An arginine sits in a loop at this site, next to a proline and a leucine, on the target, an N-acetyltransferase domain-containing protein from Agaricineae fungi. Nearby, strands present leucines and a phenylalanine, and a helical stretch adds a tyrosine, a methionine and a glutamate. The binder was a 66-residue helical miniprotein. All structures and effects described here came from computation, and none was measured in an experiment.

Target sequence: MPHIEDNGQDVLILKISSQNTVDLRHSVLWPDMPREHVVLPEDAHGMHYGAFLPRTNQPVAVISLFRAPIPIGVLAERQTSPDGSYPPMVGEDTVRFRKFACNPQYQGRGIGTQLLRYALSMARSELGVTIAWCDARRATQEWYAKRGFVPFGDTFFKGPVEYVRMKLDLDASVDVPRKPRTRVEDV

Starting binder: QKSDDAFDDDLRRLIKFLKRIYERNKDSDNKIHIVRLSLFFIKNNPKASPEAIKELIEFLKKVIKK

Folding the sequences together gives this model.
């Protein structure tokens, strides 16, 4: 049941500064913590994106991407070396995304999916990465699974919230092309 | 050469988006939204070329004059 015409043309996805992610990170992910809790030391080296709607002055969804390896301990036990490659995660180009937040007023409209796919396509094109991964809140695991992510490793807690790691093979995904699709180009 | 052309393309996408919004609704509330989104872009994209910023400013002058 695809609704691709109106939603795609009403969303603009832009690269933004890390400072422009803080309000939404805070209000959506950690509203009861101080604002500095959502600021990351690696933000200065991240790629940050926001989704904008015609009637809003601020992004309604944000995501941040960082070049970061998957934790070796989780994948090291699954290494086989048919060709002597060790360890494959050290030699793989992986991107981590963090602080993925969508304003609750605008959830359920496909904006998060569009933002995620755009950001990962940009990482493919600009960084050459082949795997994307994240620490997903346990409650969102099914949302990621429907988008081709698979869980890996044990669950864990950040404060009171339970997480699971999720990953996507970008070379196998048909929904994350190397060149991102913009819904507002040319038409 | 991944130069200013990539930033100019992002700005052109923004301007096309804003023009579409403006053509659909010219009331003063919508004009305010157009200006606020433009200021957000300028503040948060310091690497956009001066030429690209000028193009945005010329569009905004047109919006405000009406």
């Amino acid at each position: 049941m695809p609704h691709i015409e109106d939603n795609g043309q009403d969303v603009l996805i832009l690269k933004i500064s890390s400072q422009n992610t803080v309000d939404l990170r805070h209000s959506v992910l950690w509203p009861d913590m101080p604002r500095e809790h959502v600021v990351l030391p690696e933000d200065a080296h991240g790629m940050h994106y926001g989704a904008f709607l015609p009637r809003t002055n601020q992004p309604v969804a944000v995501i941040s991407l960082f070049r970061a390896p998957i934790p070796i301990g989780v994948l090291a036990e699954r290494q086989t070396s048919p060709d002597g490659s060790y360890p494959p995660m050290v030699g793989e180009d992986t991107v981590r995304f963090r602080k993925f937040a969508c304003n609750p007023q605008y959830q359920g409209r496909g904006i998060g999916t569009q933002l995620l796919r755009y950001a990962l396509s940009m990482a493919r094109s600009e960084l050459g990465v082949t795997i994307a991964w994240c620490d997903a809140r346990r409650a969102t695991q099914e949302w990621y699974a429907k988008r081709g992510f698979v869980p890996f490793g044990d669950t864990f807690f950040k404060g009171p919230v339970e997480y699971v790691r999720m990953k996507l093979d970008l070379d196998a995904s048909v929904d994350v092309p190397r060149k991102p699709r913009t819904r507002v180009e040319d038409v | 050469q991944k130069s200013d052309d990539a930033f100019d393309d992002d700005l052109r996408r923004l301007i096309k988006f804003l023009k579409r919004i403006y053509e659909r609704n010219k009331d003063s509330d919508n004009k305010i939204h157009i200006v606020r989104l433009s200021l957000f872009f300028i503040k948060n994209n310091p690497k956009a070329s001066p030429e690209a910023i000028k193009e945005l400013i010329e569009f905004l002058k047109k919006v405000i004059k009406k």

Each mutant was built on the best design so far, the template, and compared with it. The starting binder was the first template, and it could not be placed on the target with confidence.

Introducing Phe17Thr into the binder decreased its predicted affinity for the target. The replacement traded an aromatic ring on the first helix for a small polar side chain. Neither version docked convincingly, so no particular contact could be blamed.

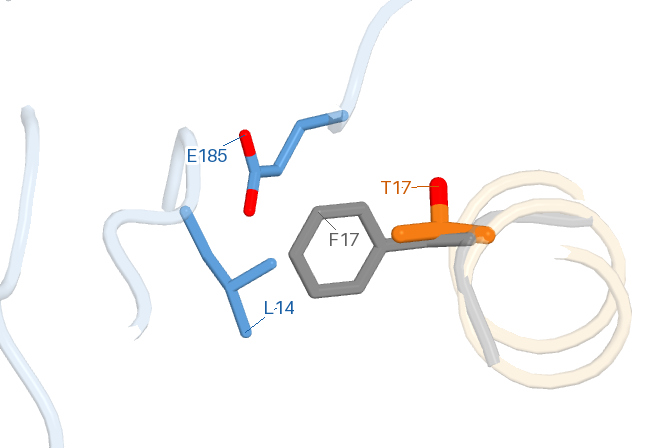
Phe17Thr near target Leu14 and Glu185, with the old binder laid onto the new pose, the old side chain gray, the new one orange and target residues blue. Each close-up shows one of several predicted models, with close polar atoms joined by dashes; the text counts only contacts that most of the models share.

Lys2Arg left the design an about equally good binder in the prediction. It kept the positive charge on the loop at the start of the chain, and the binder's placement stayed uncertain.

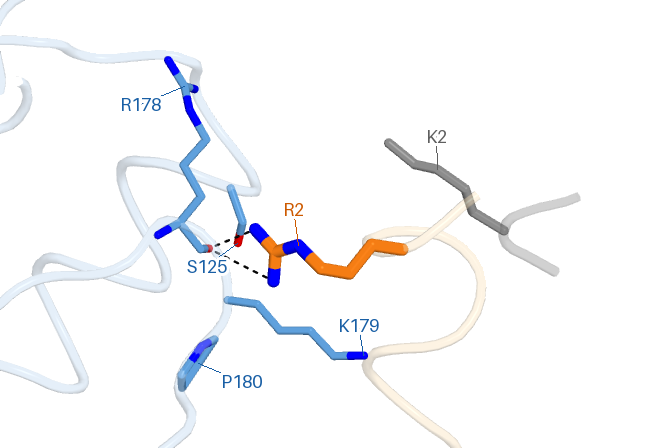
Lys2Arg with target Ser125, Arg178, Lys179 and Pro180, the old binder overlaid on the new pose.

With Phe17Glu, the complex was expected to form less readily. A negative charge took the place of a greasy ring, again without a trustworthy pose to explain the result.

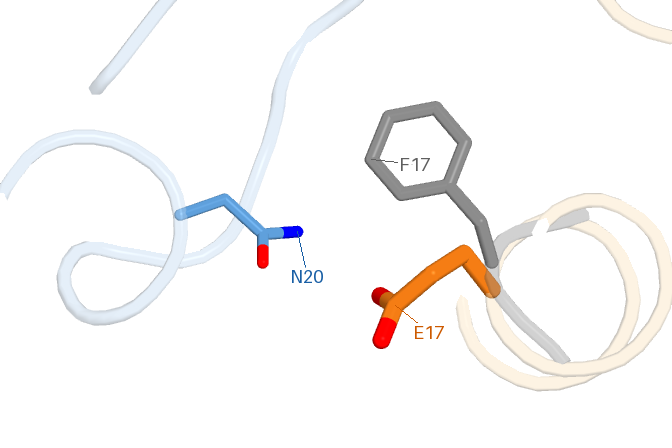
Phe17Glu beside target Asn20, the old binder overlaid on the new pose.

When Phe17Met was introduced into the template, predicted binding declined. There was still no reliable pose, but methionine is hydrophobic, so greasiness alone was apparently not enough. Together with the threonine and glutamate results, this suggested that the ring's size or shape mattered.

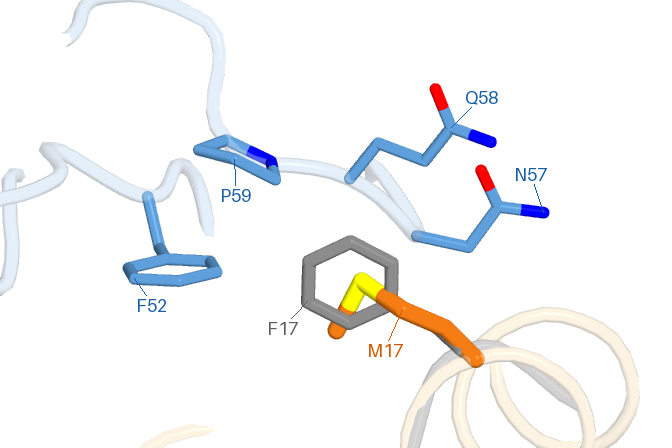
Phe17Met with target Phe52, Asn57, Gln58 and Pro59, the old binder overlaid on the new pose.

On a quick computational pass, Leu37Met seemed to help binding. The binder now settled into a credible pose, with Met37 on its second helix resting against target Phe52. Methionine is longer and more flexible than leucine, which may have let it fit against the ring. This mutant became the template.

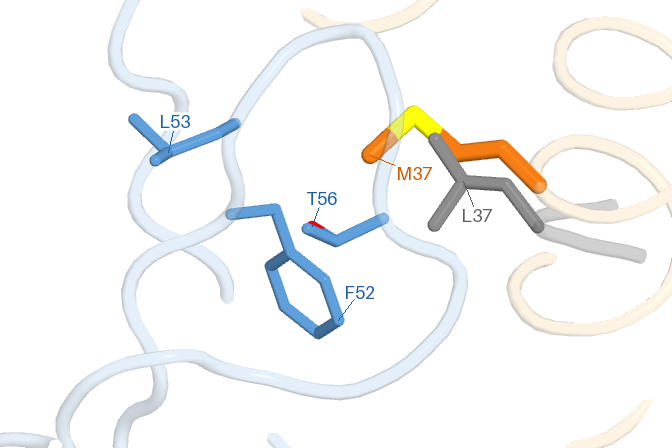
Leu37Met with target Phe52, Leu53 and Thr56.

For the Ala6Arg/His33Phe mutant, predicted affinity relative to the template rose. Binder Ala6 had only grazed target Thr182, whereas Arg6 lay against target Met122 and Glu126 and formed a salt bridge with the glutamate. On the second helix, His33 had touched target Arg55, and Phe33 spread across Leu53, Pro54 and Arg55, a good surface for a nonpolar ring. The pose shifted, and binder Asn30 gained a hydrogen bond to target Arg55. Either replacement could have driven the gain, and both were carried forward.

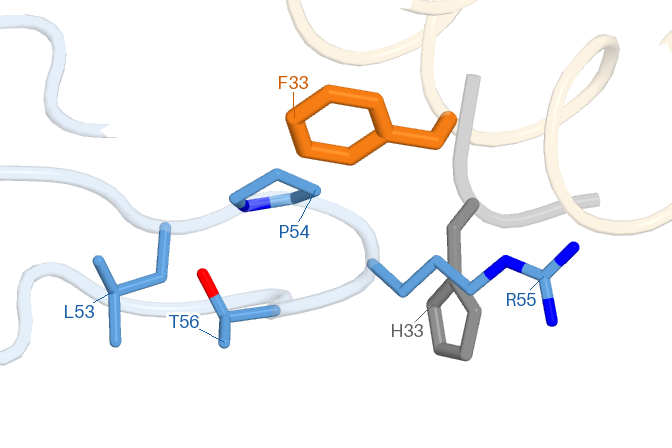
His33Phe with target Leu53, Pro54, Arg55 and Thr56.

Introducing Phe33Leu/Phe40Asp sharply decreased predicted affinity, and the binder no longer had a dependable pose. Its Phe33 had covered the target's Leu53 to Arg55 stretch, and its Phe40 had touched target Leu14, Ile16, Asn20 and Phe52. A carboxylate on that mostly oily patch was a plausible culprit, although the loss of the other ring could also have contributed.

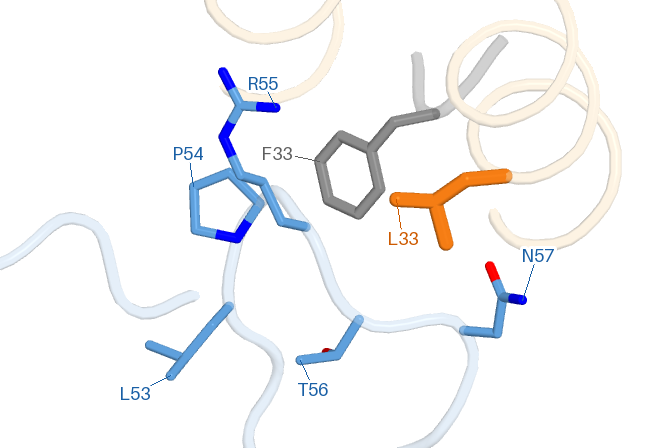
Phe33Leu with the target loop from Leu53 to Asn57.

Phe41Trp left the modelled binder about as good as before. Binder Phe41 had packed against target Leu14, and the larger tryptophan only brushed it, while binder Arg6 drew near the like-charged target Lys15. The extra bulk brought no evident benefit, and the phenylalanine stayed.

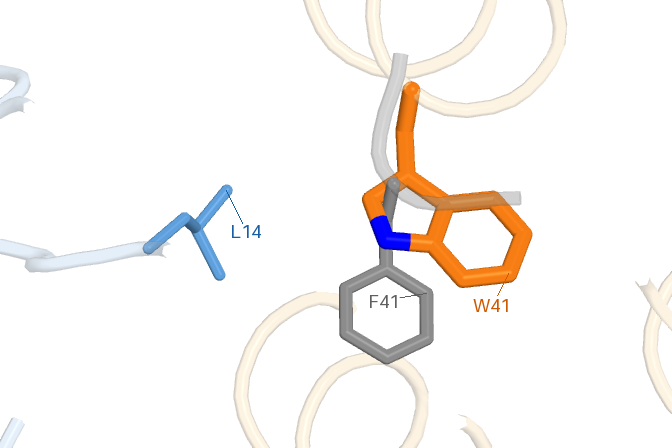
Phe41Trp beside target Leu14.

With Asp29Glu, the complex was predicted to form far more readily. Asp29, on the binder's second helix, had touched target Arg55 without pairing with its charge. Glutamate kept that contact and added a salt bridge, probably because one more methylene brought its tip within reach. This mutant became the template.

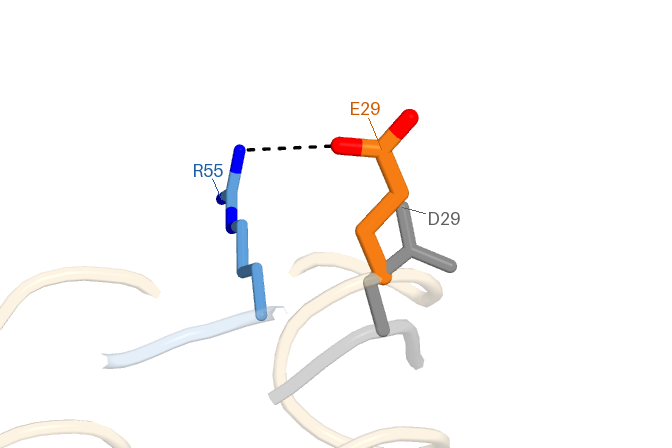
Asp29Glu beside target Arg55.

When Phe40Val/Asn44Thr was introduced, computed binding declined. Binder Phe40 had rested on target Ile16, Asn20 and Phe52, but valine reached only Leu14. Binder Asn44 had hydrogen-bonded to target Ser17 and Asn20, while threonine bonded to the backbone of Lys15 and lay against Lys15 and Ile16. The pose moved, and binder Arg13 lost its hydrogen bond to the backbone of target Ile13. The shorter side chains may have pulled the binder out of register, though their effects could not be separated.

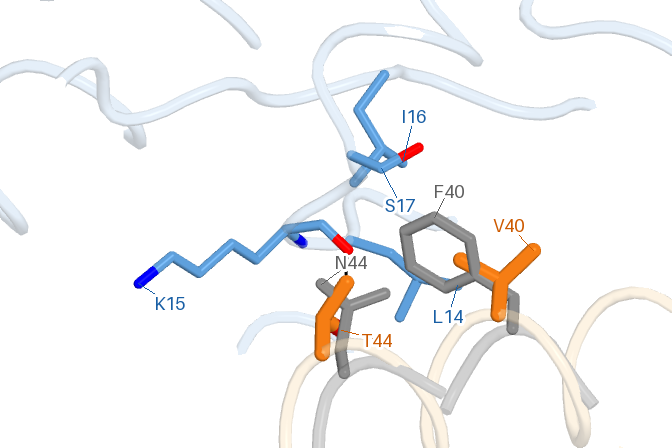
Phe40Val/Asn44Thr with target Leu14, Lys15, Ile16 and Ser17, the old binder overlaid on the new pose.

A quick computational look at Leu14Val suggested that it hurt binding. Both side chains on the binder's first helix touched target Leu12, so the differences lay elsewhere. Binder Phe17 lost target Pro54, binder Asp10 lost target Leu14, and binder Asn44 lost its hydrogen bond to target Asn20. New packing by binder Phe33 and Met37 apparently did not compensate in this setting.

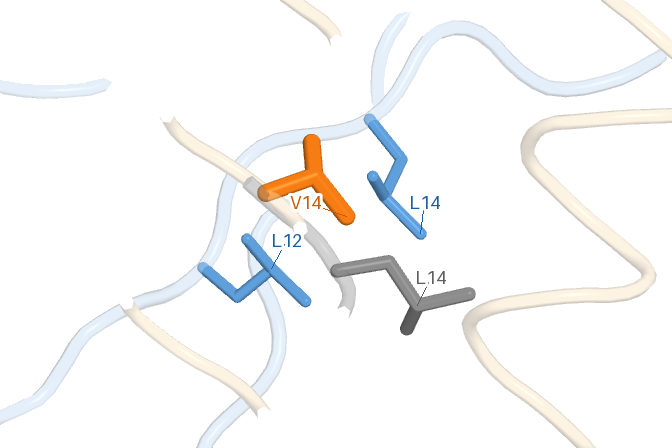
Binder Leu14Val with target Leu12 and Leu14.

For the Phe17Tyr/Arg20His/Phe33Leu/Phe40Ala mutant, predicted affinity fell steeply, and no credible pose remained. In the template, binder Phe17 had lain across target Asp10, Val11, Leu12 and Pro54, and binder Arg20 had made a salt bridge with target Asp10 and a hydrogen bond to the backbone of Gln9. The rings at binder positions 33 and 40 went too. With both helices disturbed, no single replacement could be held responsible.

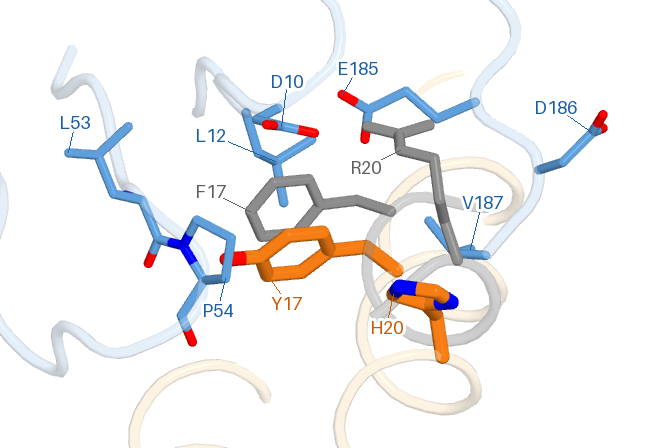
Phe17Tyr and Arg20His with target Asp10, Leu12, Leu53, Pro54 and Glu185 to Val187.

Introducing Asp9Gly/Phe17Met greatly decreased computed affinity. Binder Asp9 had only skimmed target Tyr118, and glycine made no lasting contact. Met17 kept just target Leu12 from the broad patch the ring had covered. The pose shifted, and binder Arg13 lost its hydrogen bonds to target Ile13 and Tyr118. This agreed with the earlier Phe17Met result, but glycine tends to loosen helices and may have shared the blame.

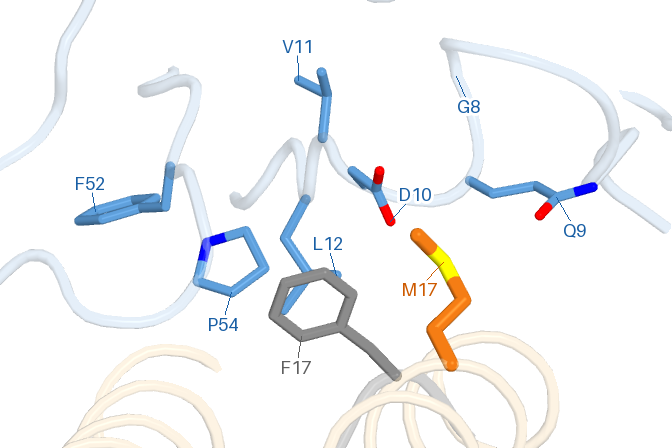
Phe17Met with target Gly8 to Leu12, Phe52 and Pro54.

Asn30Phe/Phe33Tyr left the design a much weaker binder in the prediction. Binder Phe30 leaned on target Arg55 but could not replace the asparagine's hydrogen bond. Tyr33 kept the ring's contacts and added hydrogen bonds to the backbone of target Leu53 and Thr56. However, binder Asp27 lost its salt bridge to target Arg55, and binder Arg36 lost its hydrogen bond to target Asn57. The damage to the polar network around this loop probably outweighed the new bonds.

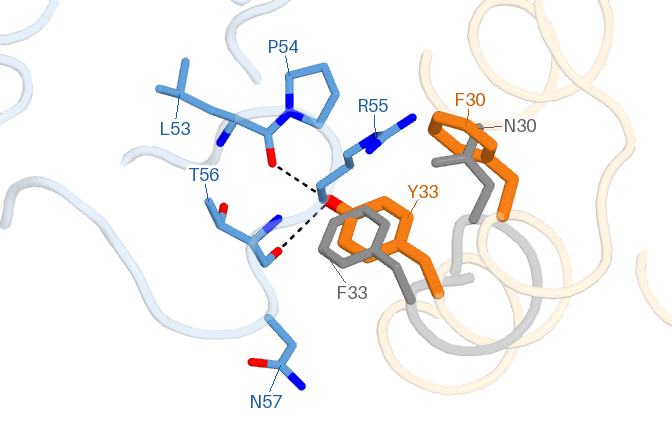
Asn30Phe/Phe33Tyr with the target loop from Leu53 to Asn57.

With Asp9Glu/Leu14Phe/Arg20Met/Asn44Pro, the complex was expected to form far less readily. Binder Glu9 made no stable contact, while Phe14 extended from target Leu12 to Pro2 and Leu14. Binder Met20 gave up the arginine's salt bridge to target Asp10, and Pro44 lost the asparagine's hydrogen bonds to target Ser17 and Asn20. The pose also moved. Losing polar anchors on both helices, and putting a proline into one, likely cost more than the added packing returned.

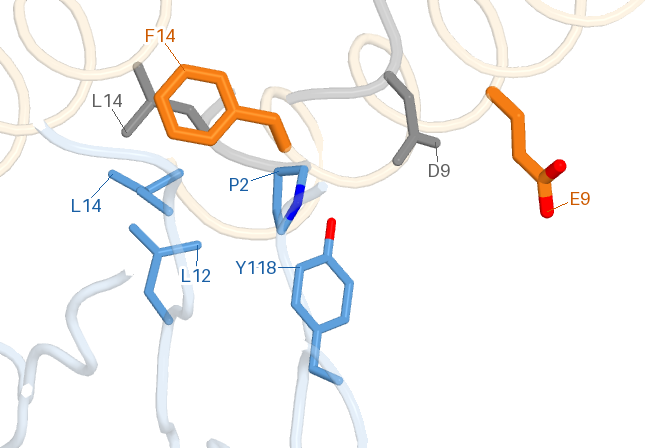
Binder Leu14Phe and Asp9Glu with target Pro2, Leu12, Leu14 and Tyr118.

When Ile21Val was introduced into the template, predicted binding declined. Both side chains touched target Pro54 from the binder's first helix, and valine, one carbon smaller, may have covered it less well. The distant hydrogen bond from binder Asn44 to target Asn20 also disappeared, so local contacts gave only a partial explanation.

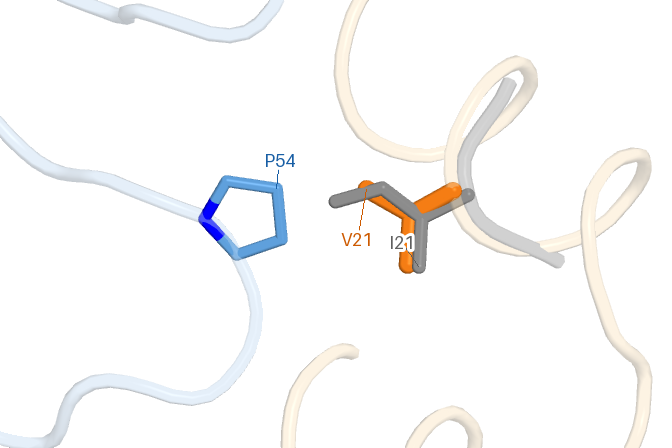
Ile21Val beside target Pro54.

On a quick pass, Glu29Gln seemed about neutral for modelled binding. Glutamine still lay against target Arg55, with a hydrogen bond in place of the salt bridge. Since the shorter aspartate had fared far worse than glutamate, reach and a polar tip appeared to matter more here than charge. The template kept Glu29.

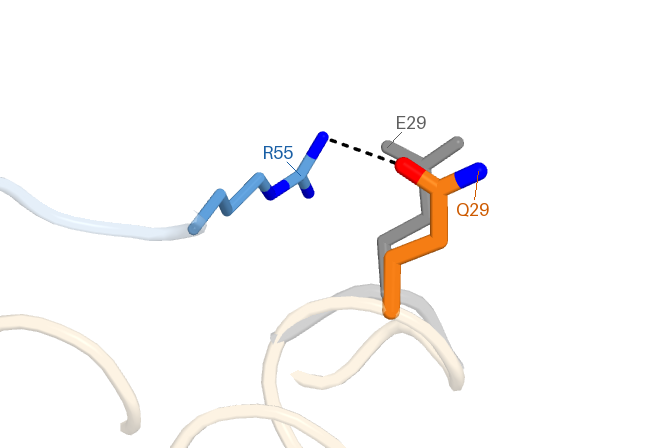
Glu29Gln beside target Arg55.

For the Ser3Lys/Leu14Val/Lys16Arg/Phe40Ile mutant, predicted affinity rose. Binder Lys3 just reached target Glu126, where serine had made no lasting contact, and position 16 stayed clear of the target. Binder Val14 lightly touched target Leu12 and Leu14. Ile40 kept the phenylalanine's contact with target Phe52 and exchanged Ile16 and Asn20 for Leu14. Binder Met37 gained target Leu12 and Leu14, and Phe33 gained Leu53, although Arg6 lost its salt bridge and Phe17 lost target Pro54.

Closer packing of the second helix might explain the gain, but no replacement could be credited alone. Leu14Val had been unfavorable by itself, so it was either offset by its companions or better suited to their company. All four were kept.

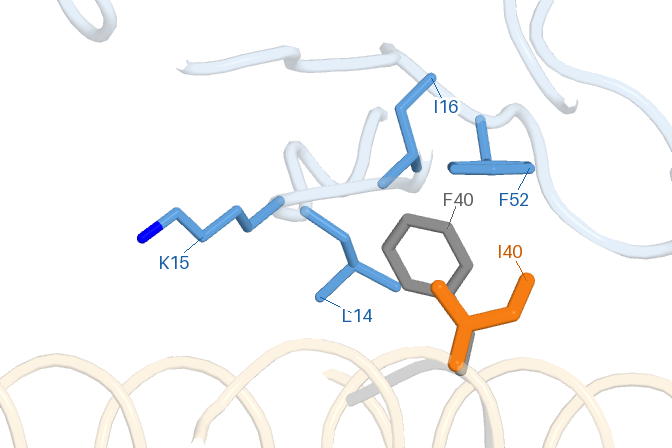
Phe40Ile with target Leu14, Lys15, Ile16 and Phe52, the old binder overlaid on the new pose.

That mutant was the best design overall, with a confidently modelled interface and far better predicted binding than the start. It carried Ser3Lys/Ala6Arg/Leu14Val/Lys16Arg/Asp29Glu/His33Phe/Leu37Met/Phe40Ile.

Final binder: QKKDDRFDDDLRRVIRFLKRIYERNKDSENKIFIVRMSLIFIKNNPKASPEAIKELIEFLKKVIKK

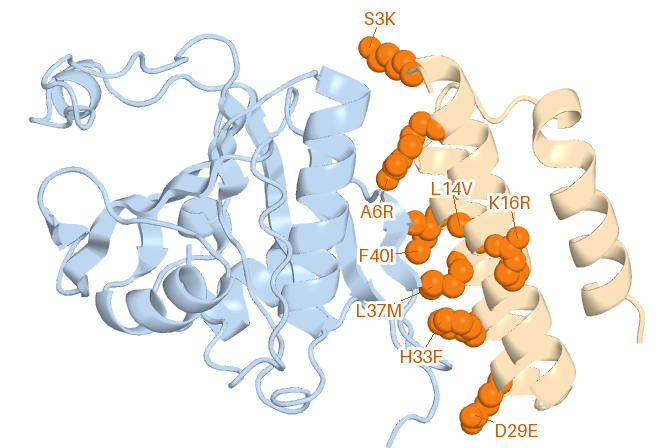
The whole final complex, with the target pale blue, the binder pale orange and side chains that differ from the start as orange spheres.

The predictions favored a hydrophobic center with polar anchors around it. Over the target's Leu12, Leu14 and Phe52, that meant methionine at binder position 37, a sizeable nonpolar residue such as isoleucine or phenylalanine at 40, and phenylalanine at 41. They also favored a phenylalanine at 17 over target Asp10 to Leu12, an isoleucine at 21 on target Pro54, and a phenylalanine at 33 along target Leu53 to Arg55.

Target Arg55 was best served by a cluster of polar partners: binder Asp27, Asn30, and a long glutamate or glutamine at 29. Elsewhere in the final model, binder Arg24 paired with target Asp10, and binder Arg6 rested on target Met122. Binder Asp10 and Arg13 hydrogen-bonded to target Tyr118, while Arg13 and Asn44 held the target backbone at Ile13 and Ser17.

The predictions argued against giving up the ring at binder position 17 or shortening the side chains at 21 and 29. With less certainty, because these replacements came in groups, they also disfavored a small or charged residue at 40, leucine at 33, glycine or proline in the helices, and nonpolar substitutes for the polar residues at 20, 30 and 44.